Engineer: The target is a Bacillota ribosomal protein of the L7Ae/L30e/S12e/Gadd45 family: MVNKIYSMIGIANRAGYLKVGETACVNAIKKNKAKIVLIADDASFNTKKKFVNMCNSKNIAFKIFGKKDEIGYSIGKSSISILAVCNNEFLNGFLKLFDGVSPENN

The starting antibody Fv, with heavy (HC) and light (LC) chains each numbered sequentially, is: VH: EVQLVESGGGLVQPGGSLRLSCAASGFTVGNNYMHWVRQAPGKGLEWVARISRGGRTTRYADSVKGRFTISADTSKNTAYLQMNSLRAEDTAVYYCAKVQGVEASYILGVWGQGTLVTVSS VL: DIQMTQSPSSLSASVGDRVTITCRASQDIRWESLNLLAWYQQKPGKAPKLLIYWAKALQSGVPSRFSGSGSGTDFTLTISSLQPEDFATYYCQQGLSSPVTFGQGTKVEIK

Co-folded model of the target and the binder:
Amino acid sequence: MVNKIYSMIGIANRAGYLKVGETACVNAIKKNKAKIVLIADDASFNTKKKFVNMCNSKNIAFKIFGKKDEIGYSIGKSSISILAVCNNEFLNGFLKLFDGVSPENN
Amino acid sequence: EVQLVESGGGLVQPGGSLRLSCAASGFTVGNNYMHWVRQAPGKGLEWVARISRGGRTTRYADSVKGRFTISADTSKNTAYLQMNSLRAEDTAVYYCAKVQGVEASYILGVWGQGTLVTVSS
Amino acid sequence: DIQMTQSPSSLSASVGDRVTITCRASQDIRWESLNLLAWYQQKPGKAPKLLIYWAKALQSGVPSRFSGSGSGTDFTLTISSLQPEDFATYYCQQGLSSPVTFGQGTKVEIK
């Protein structure tokens, strides 16, 4: 399940639908381009809080998921704390996969 | 702006039924976990039910299992709580709530204004 | 089921006072690196309002006099200098699993 999410991140990147890193994601959120923001589990607490509050303020979906190194690896980079997905079909694809990474097994 | 508006509350006799609606705007109900939480007069908050994204799973408090059904209609962007076999102890203000982001964790970021259900002879 | 025990059940305080409310979960409520603990404020006749999520993260628009602390099972909400608009009932809530559970509430009243 988690490996499928990393694979979809790679596919979305190759399709040109990702904004990668803090500056690009801030811009995507402010311009209402972001459909969902993905934030690594091991991002700093302040980074998580910043982006969750921005998403809440702009009514943009977000998910806390994964490890910085694994996210970076999926797109050919070293360590990535934050991504913006800027496409509705990929948003819907990610939502189906996220059911497998919940704190409750159901 | 994200908003939730409950409706359908009222006075009902014990054993009766009501359906509560939670109309959502500013987000897609089908993409989110939706909850009902109730509060009896002068009492604390009691969780009632939740429905997962796309309606795939539902969960209920023991006090309402078998009597209440949570559902959602994505075409109307509305969640529902069907309440059957109502009892005096079901008297409460009923709130609907949306979880933060698209998380499955149950941190309830947005609440409606509530709708009062009174179960009395 | 995860029980949430909140203390005190009520308190009286004056404007400007420092107020501390505690909440204990019957088991660890962490998921990955996050404490799935929320604090809500509720004024009479109004819906609850999320103040703090992940035990410590202040929700957008909430005044900085509110802060949260704690980890695992023991949590605290602090109001550093109580204001007239802070007289309300406060609830903690675990967000880890169903049934979703709240503390009993703490009513903060003007002295």

Where does it sit?

Analyst: It covers the target's helix around Phe45 and Val52, the strand from Phe62 to Ile64, and the end of the chain from Leu95 onward. Residues without an HC or LC label are the target's. All structures and outcomes here are model predictions, untested by experiment.

Engineer: What happens with HC Gly101 to Asn and LC Leu96 to Tyr?

Analyst: Predicted affinity is lower. The new residues rest against Phe62 and Pro103 respectively, but HC Val102 loses its backbone hydrogen bond with Phe62. Replacing a flexible glycine may disturb CDR-H3.

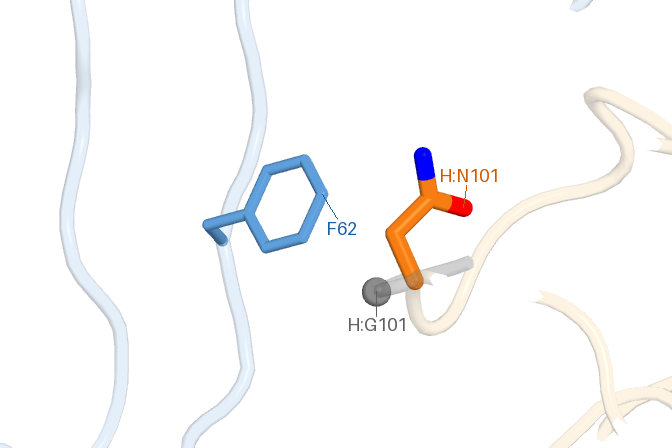
HC Gly101 to Asn beside Phe62, with old side chains gray, new ones orange and target residues blue. Only one of the repeated predictions is pictured each time, with dashes for its possible hydrogen bonds; only those that persist from model to model count as bonds in the text.

Engineer: And HC Arg56 to His, LC Ser33 to Arg and LC Leu34 to Tyr?

Analyst: These are predicted to be severely damaging, leaving no reliable placement of the antibody. HC Arg56 normally forms a salt bridge with Asp99, and LC Ser33 hydrogen-bonds to Asp41 and Lys48. Lost charge pairing or crowding in CDR-L1 could be responsible.

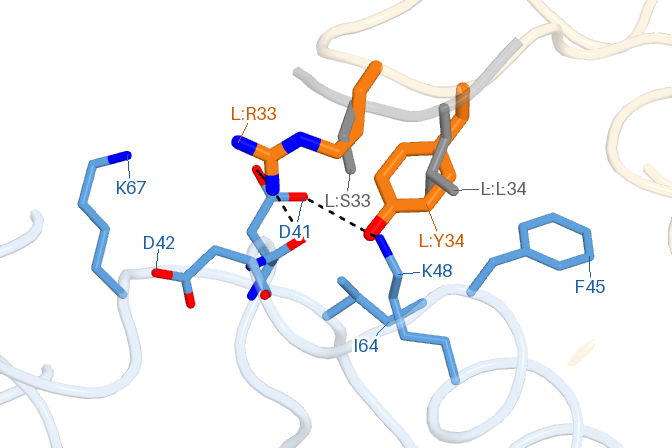
LC Ser33 to Arg and Leu34 to Tyr near Asp41, Phe45 and Lys48.

Engineer: What about HC Tyr33 to Asn with LC Ser98 to Thr?

Analyst: The pair is predicted to be damaging. Neither new residue keeps steady target contact, so the hydrogen bond from LC Ser98 to Glu104 disappears. Threonine retains a hydroxyl, but its branching may misdirect it.

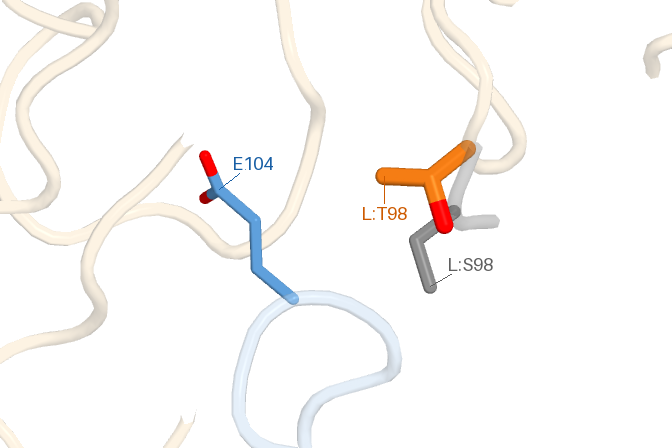
LC Ser98 to Thr beside Glu104.

Engineer: How do HC Gly109 to Asn and LC Ser97 to Thr fare?

Analyst: Predicted affinity is higher, making this the parent sequence. HC Asn109 just reaches Asn56, and LC Thr97 grazes Glu104 as serine does. The benefit may be indirect, since HC Arg59 gains a salt bridge with Glu104 and HC Glu103 settles against Phe62.

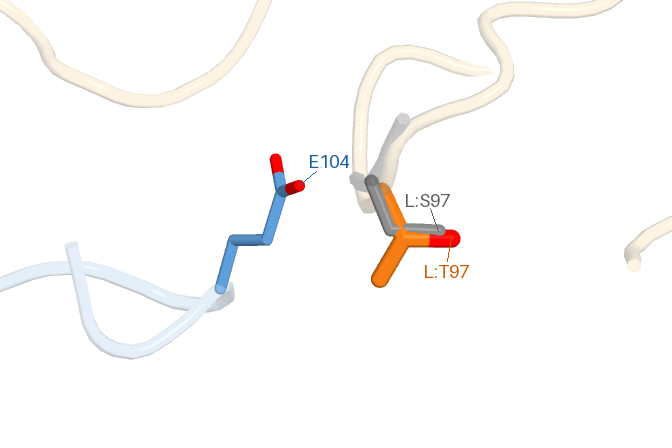
LC Ser97 to Thr beside Glu104.

Engineer: What of HC Ser105 to Thr, LC Trp31 to Tyr and LC Glu32 to Gln?

Analyst: They are predicted to be advantageous and are carried forward. HC Thr105 makes fuller contact with Pro103, while LC Tyr31 still covers Ser102 and Pro103. LC Gln32 stays against Asp41 without glutamate's negative charge, plausibly relieving repulsion.

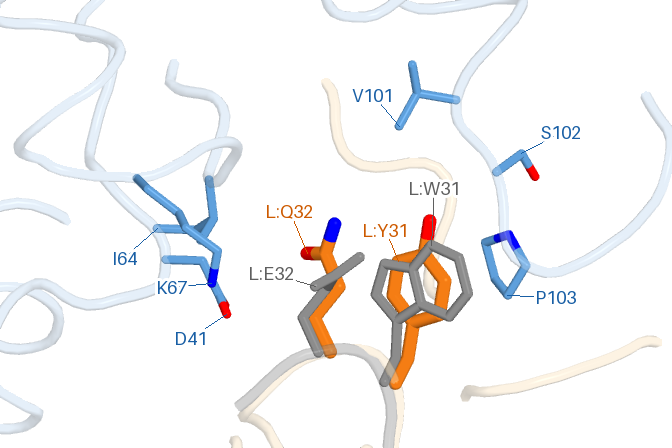
LC Trp31 to Tyr and Glu32 to Gln near Asp41, Ser102 and Pro103.

Engineer: Suppose we swap HC Gln100 to Phe and LC Leu96 to Tyr?

Analyst: Predicted affinity is much lower. HC Phe100 adds contact with Val52 but cannot make glutamine's hydrogen bond to Asn56. LC Tyr96 only brushes Pro103, where leucine fits closely, and two CDR-L1 contacts go.

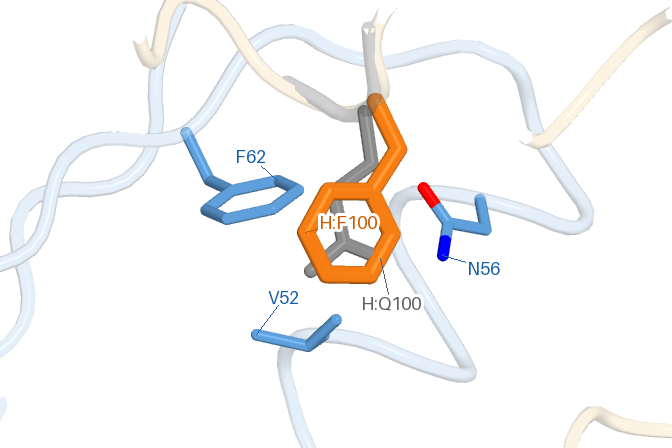
HC Gln100 to Phe among Val52, Asn56 and Phe62.

Engineer: And those two swaps plus HC Asn31 to Arg?

Analyst: Predicted affinity is lower than the parent's, though less drastically. HC Arg31 keeps the Leu95 contact and adds a hydrogen bond to Asn92, apparently softening the loss. Neither HC Phe100 nor HC Asn109 hydrogen-bonds to Asn56.

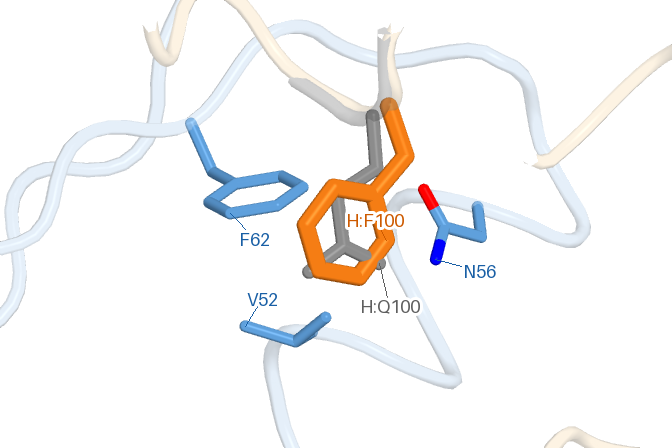
HC Gln100 to Phe against Val52, Asn56 and Phe62.

Engineer: What about HC Asn32 to Tyr, Gly101 to Asn and Tyr106 to His?

Analyst: This candidate is predicted to be damaging. HC Tyr32 skims Ile60 and Ala61, and HC His106 keeps the hydrogen bond to Glu104 with less packing. HC Asn101 presses on Phe62 while its neighbors lose contacts, including HC Gln100's bond to Asn56, again suggesting a disturbed loop.

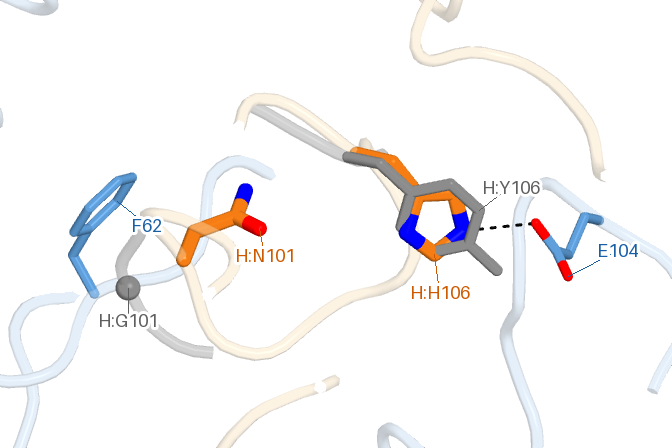
HC Tyr106 to His and Gly101 to Asn, with Glu104 and Phe62.

Engineer: How about HC Gln100 to Leu, Ala104 to Ser and Asn109 to Asp?

Analyst: These are predicted to be tolerated, with little net change, so the parent sequence stays. HC Leu100 still meets Phe62, and HC Ser104 touches the target lightly, like alanine. Both hydrogen bonds to Asn56 go, perhaps offset by new contacts from HC Tyr33 and HC Arg50 to Asn106.

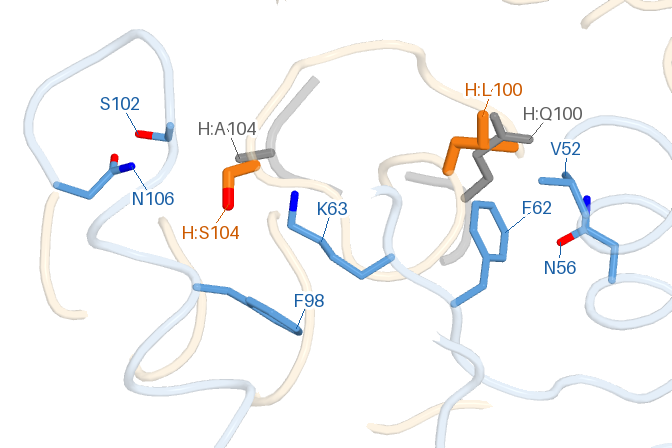
HC Ala104 to Ser and Gln100 to Leu near Asn56, Phe62 and Ser102.

Engineer: And HC Val102 to Ala with LC Lys56 to Phe?

Analyst: Predicted affinity is lower. HC Ala102 keeps the backbone bond with Phe62 but no longer reaches Lys63 or Leu95, while LC Phe56 simply preserves the Phe45 contact. Losing valine's nonpolar bulk is the likelier cause.

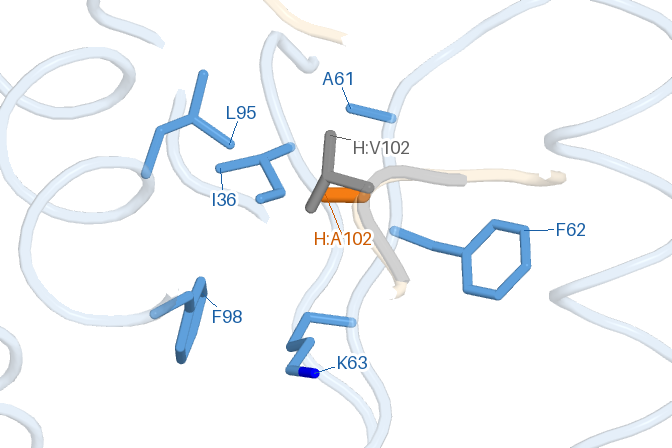
HC Val102 to Ala near Phe62, Lys63 and Leu95.

Engineer: What follows from HC Arg59 to Leu, Gly101 to Ser and Tyr106 to Asn?

Analyst: The combination is predicted to be damaging. HC Leu59 gives up the salt bridge with Glu104 and a hydrogen bond to Asn105, and HC Asn106 loses tyrosine's hold on Glu104. HC Ser101 bonds to the Phe62 backbone, but HC Val102 stops doing so.

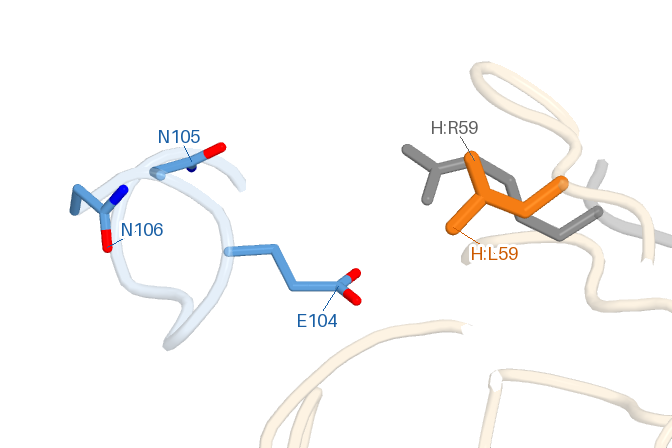
HC Arg59 to Leu beside Glu104, Asn105 and Asn106.

Engineer: What about HC Tyr33 to His, Glu103 to Met and Ala104 to Gln?

Analyst: Predicted affinity is lower. HC Met103 lies along the strand but lacks glutamate's salt bridge with Lys63 and hydrogen bond to the Ile64 backbone. HC His33 drops the parent's bond to Asn106. HC Gln104's contact with Ser102 seems insufficient compensation.

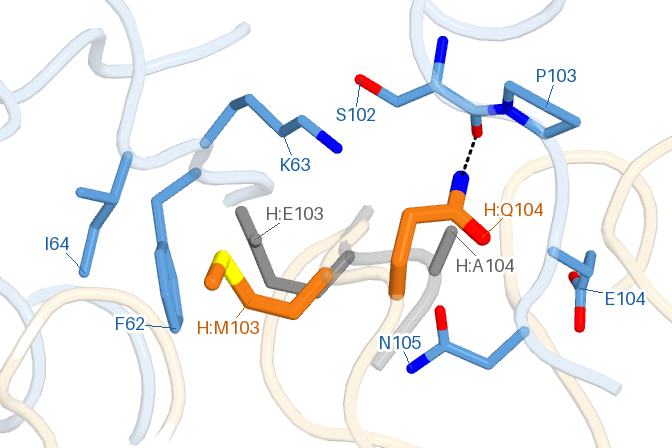
HC Glu103 to Met and Ala104 to Gln near Lys63, Ile64 and Ser102.

Engineer: And HC Gly101 to Val with LC Tyr53 to Gln?

Analyst: Predicted affinity is far lower. LC Tyr53, a framework residue, lies against Val52 and Asn53 and hydrogen-bonds to Asn53 and the Lys49 backbone; glutamine retains only a faint touch on Val52. HC Val101 reaches Ala61, but other CDR-H3 contacts vanish, so either swap may contribute.

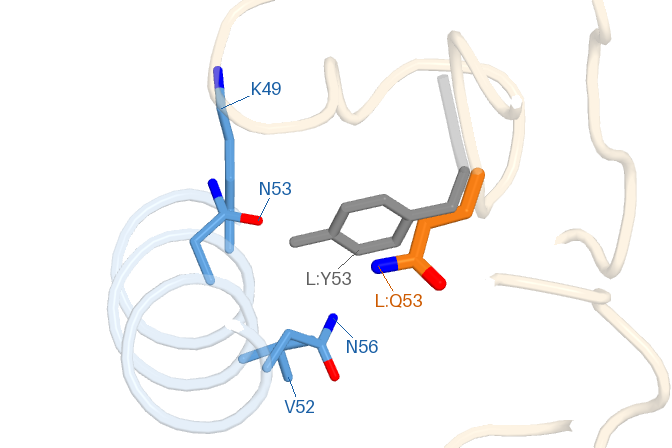
LC Tyr53 to Gln beside Lys49, Val52 and Asn53.

Engineer: How do LC Tyr31 to Arg, Trp54 to Glu and Leu96 to Trp do?

Analyst: They are predicted to be highly damaging, and no dependable complex emerges. In the parent, LC Trp54 spans Phe45, Lys48, Val52 and Ile64, a largely nonpolar patch that probably suits glutamate poorly. The other two swaps alter residues that contact Pro103, so the cause is not isolated.

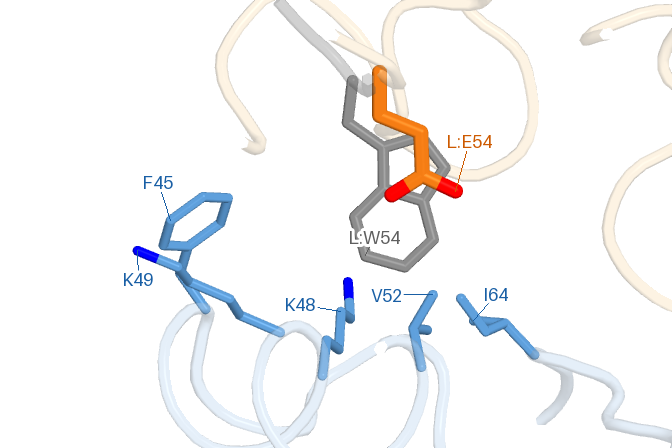
LC Trp54 to Glu among Phe45, Lys48, Val52 and Ile64.

Engineer: What of HC Ala104 to Lys, HC Asn109 to Gln and LC Leu34 to Gln?

Analyst: Predicted affinity is lower. HC Lys104 reaches Ser102 without gaining a salt bridge, and HC Gln109 touches Asn56 without asparagine's hydrogen bond. Polar LC Gln34 makes less contact with Phe45 than leucine, which probably suits that ring better.

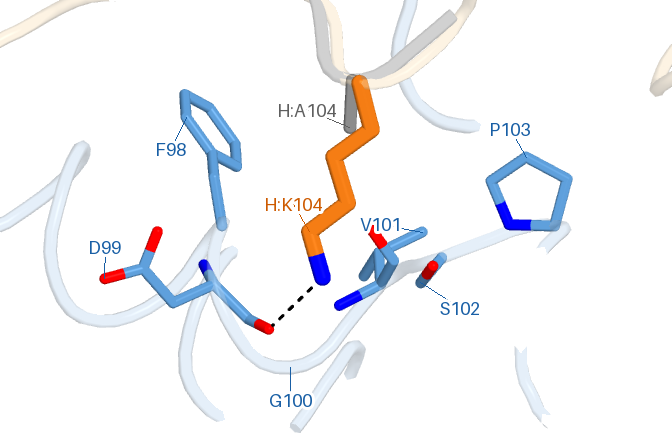
HC Ala104 to Lys near Asp99, Ser102 and Pro103.

Engineer: And HC Asn31 to Arg, Asn32 to Tyr and Tyr106 to His?

Analyst: These are predicted to be advantageous and enter the parent sequence. HC Arg31 stays on Leu95, and HC Tyr32 grazes Ala61. The target's tail changes partners: two salt bridges with Glu104 go, while HC His106, Arg50 and Ala104 hydrogen-bond to Asn106. The earlier candidate with HC Tyr32 and His106 lacked Arg31 and replaced Gly101, so either difference could explain the reversal.

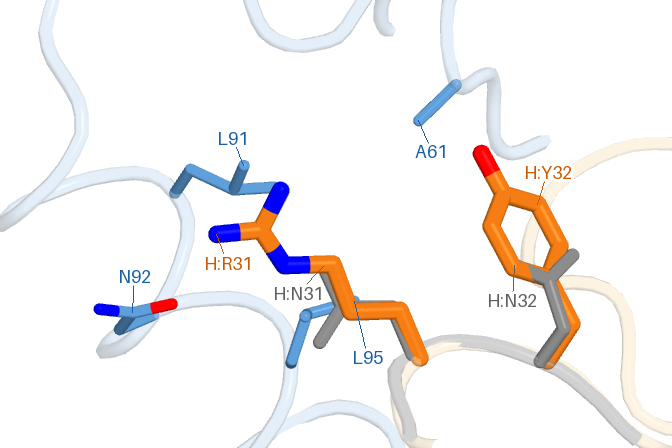
HC Asn31 to Arg and Asn32 to Tyr near Ala61, Asn92 and Leu95.

Engineer: What about HC Arg50 to Glu, Glu103 to Ile and Ala104 to Leu?

Analyst: Predicted affinity is sharply lower. HC Glu50 and Leu104 lose their hydrogen bonds to Asn106. HC Ile103 still touches Lys63 but forfeits the salt bridge and the bond to Ile64. Polar anchors thus disappear at both strand and tail.

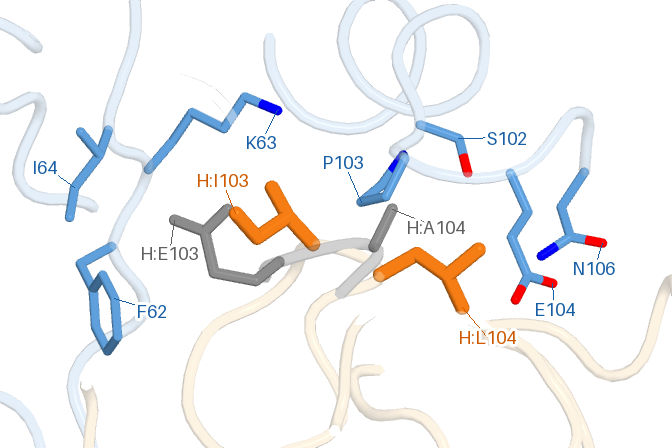
HC Ala104 to Leu and Glu103 to Ile near Lys63, Ile64 and Asn106.

Engineer: Which sequence is best overall?

Analyst: The one carrying HC Arg31, Tyr32, Thr105, His106 and Asn109 with LC Tyr31, Gln32 and Thr97. Its predicted affinity is far higher than at the start, and its interface is modelled with confidence: VH: EVQLVESGGGLVQPGGSLRLSCAASGFTVGRYYMHWVRQAPGKGLEWVARISRGGRTTRYADSVKGRFTISADTSKNTAYLQMNSLRAEDTAVYYCAKVQGVEATHILNVWGQGTLVTVSS VL: DIQMTQSPSSLSASVGDRVTITCRASQDIRYQSLNLLAWYQQKPGKAPKLLIYWAKALQSGVPSRFSGSGSGTDFTLTISSLQPEDFATYYCQQGLTSPVTFGQGTKVEIK

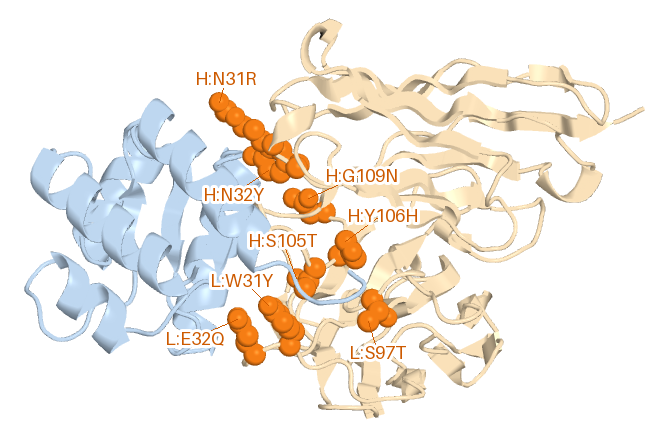
The final complex, with the target pale blue, the binder pale orange and changed side chains as orange spheres.

Engineer: So what does this target want from a binder?

Analyst: The predictions favor aromatics at LC 53 and 54 against the helix, and leucines at LC 34 and 96 near Phe45 and Pro103. Along the strand, they favor flexible HC Gly101, nonpolar HC Val102 and acidic HC Glu103 facing Lys63, with a small residue at HC 104. Arginines at HC 53 and 56 pair with Asp99, while neutral LC Gln32 and small LC Ser33 suit Asp41. HC Tyr33, Arg50 and His106 and LC Ser98 hydrogen-bond to the tail. HC Gln100 and Asn109 do likewise with Asn56, though those bonds appear replaceable.

The predictions argue against replacing HC Gly101, putting aromatics at HC 100 or LC 96, placing an acid beside Asp41, or trading the polar anchor at HC 103 for nonpolar bulk. Because the swaps come in groups, most single-position preferences remain inferences.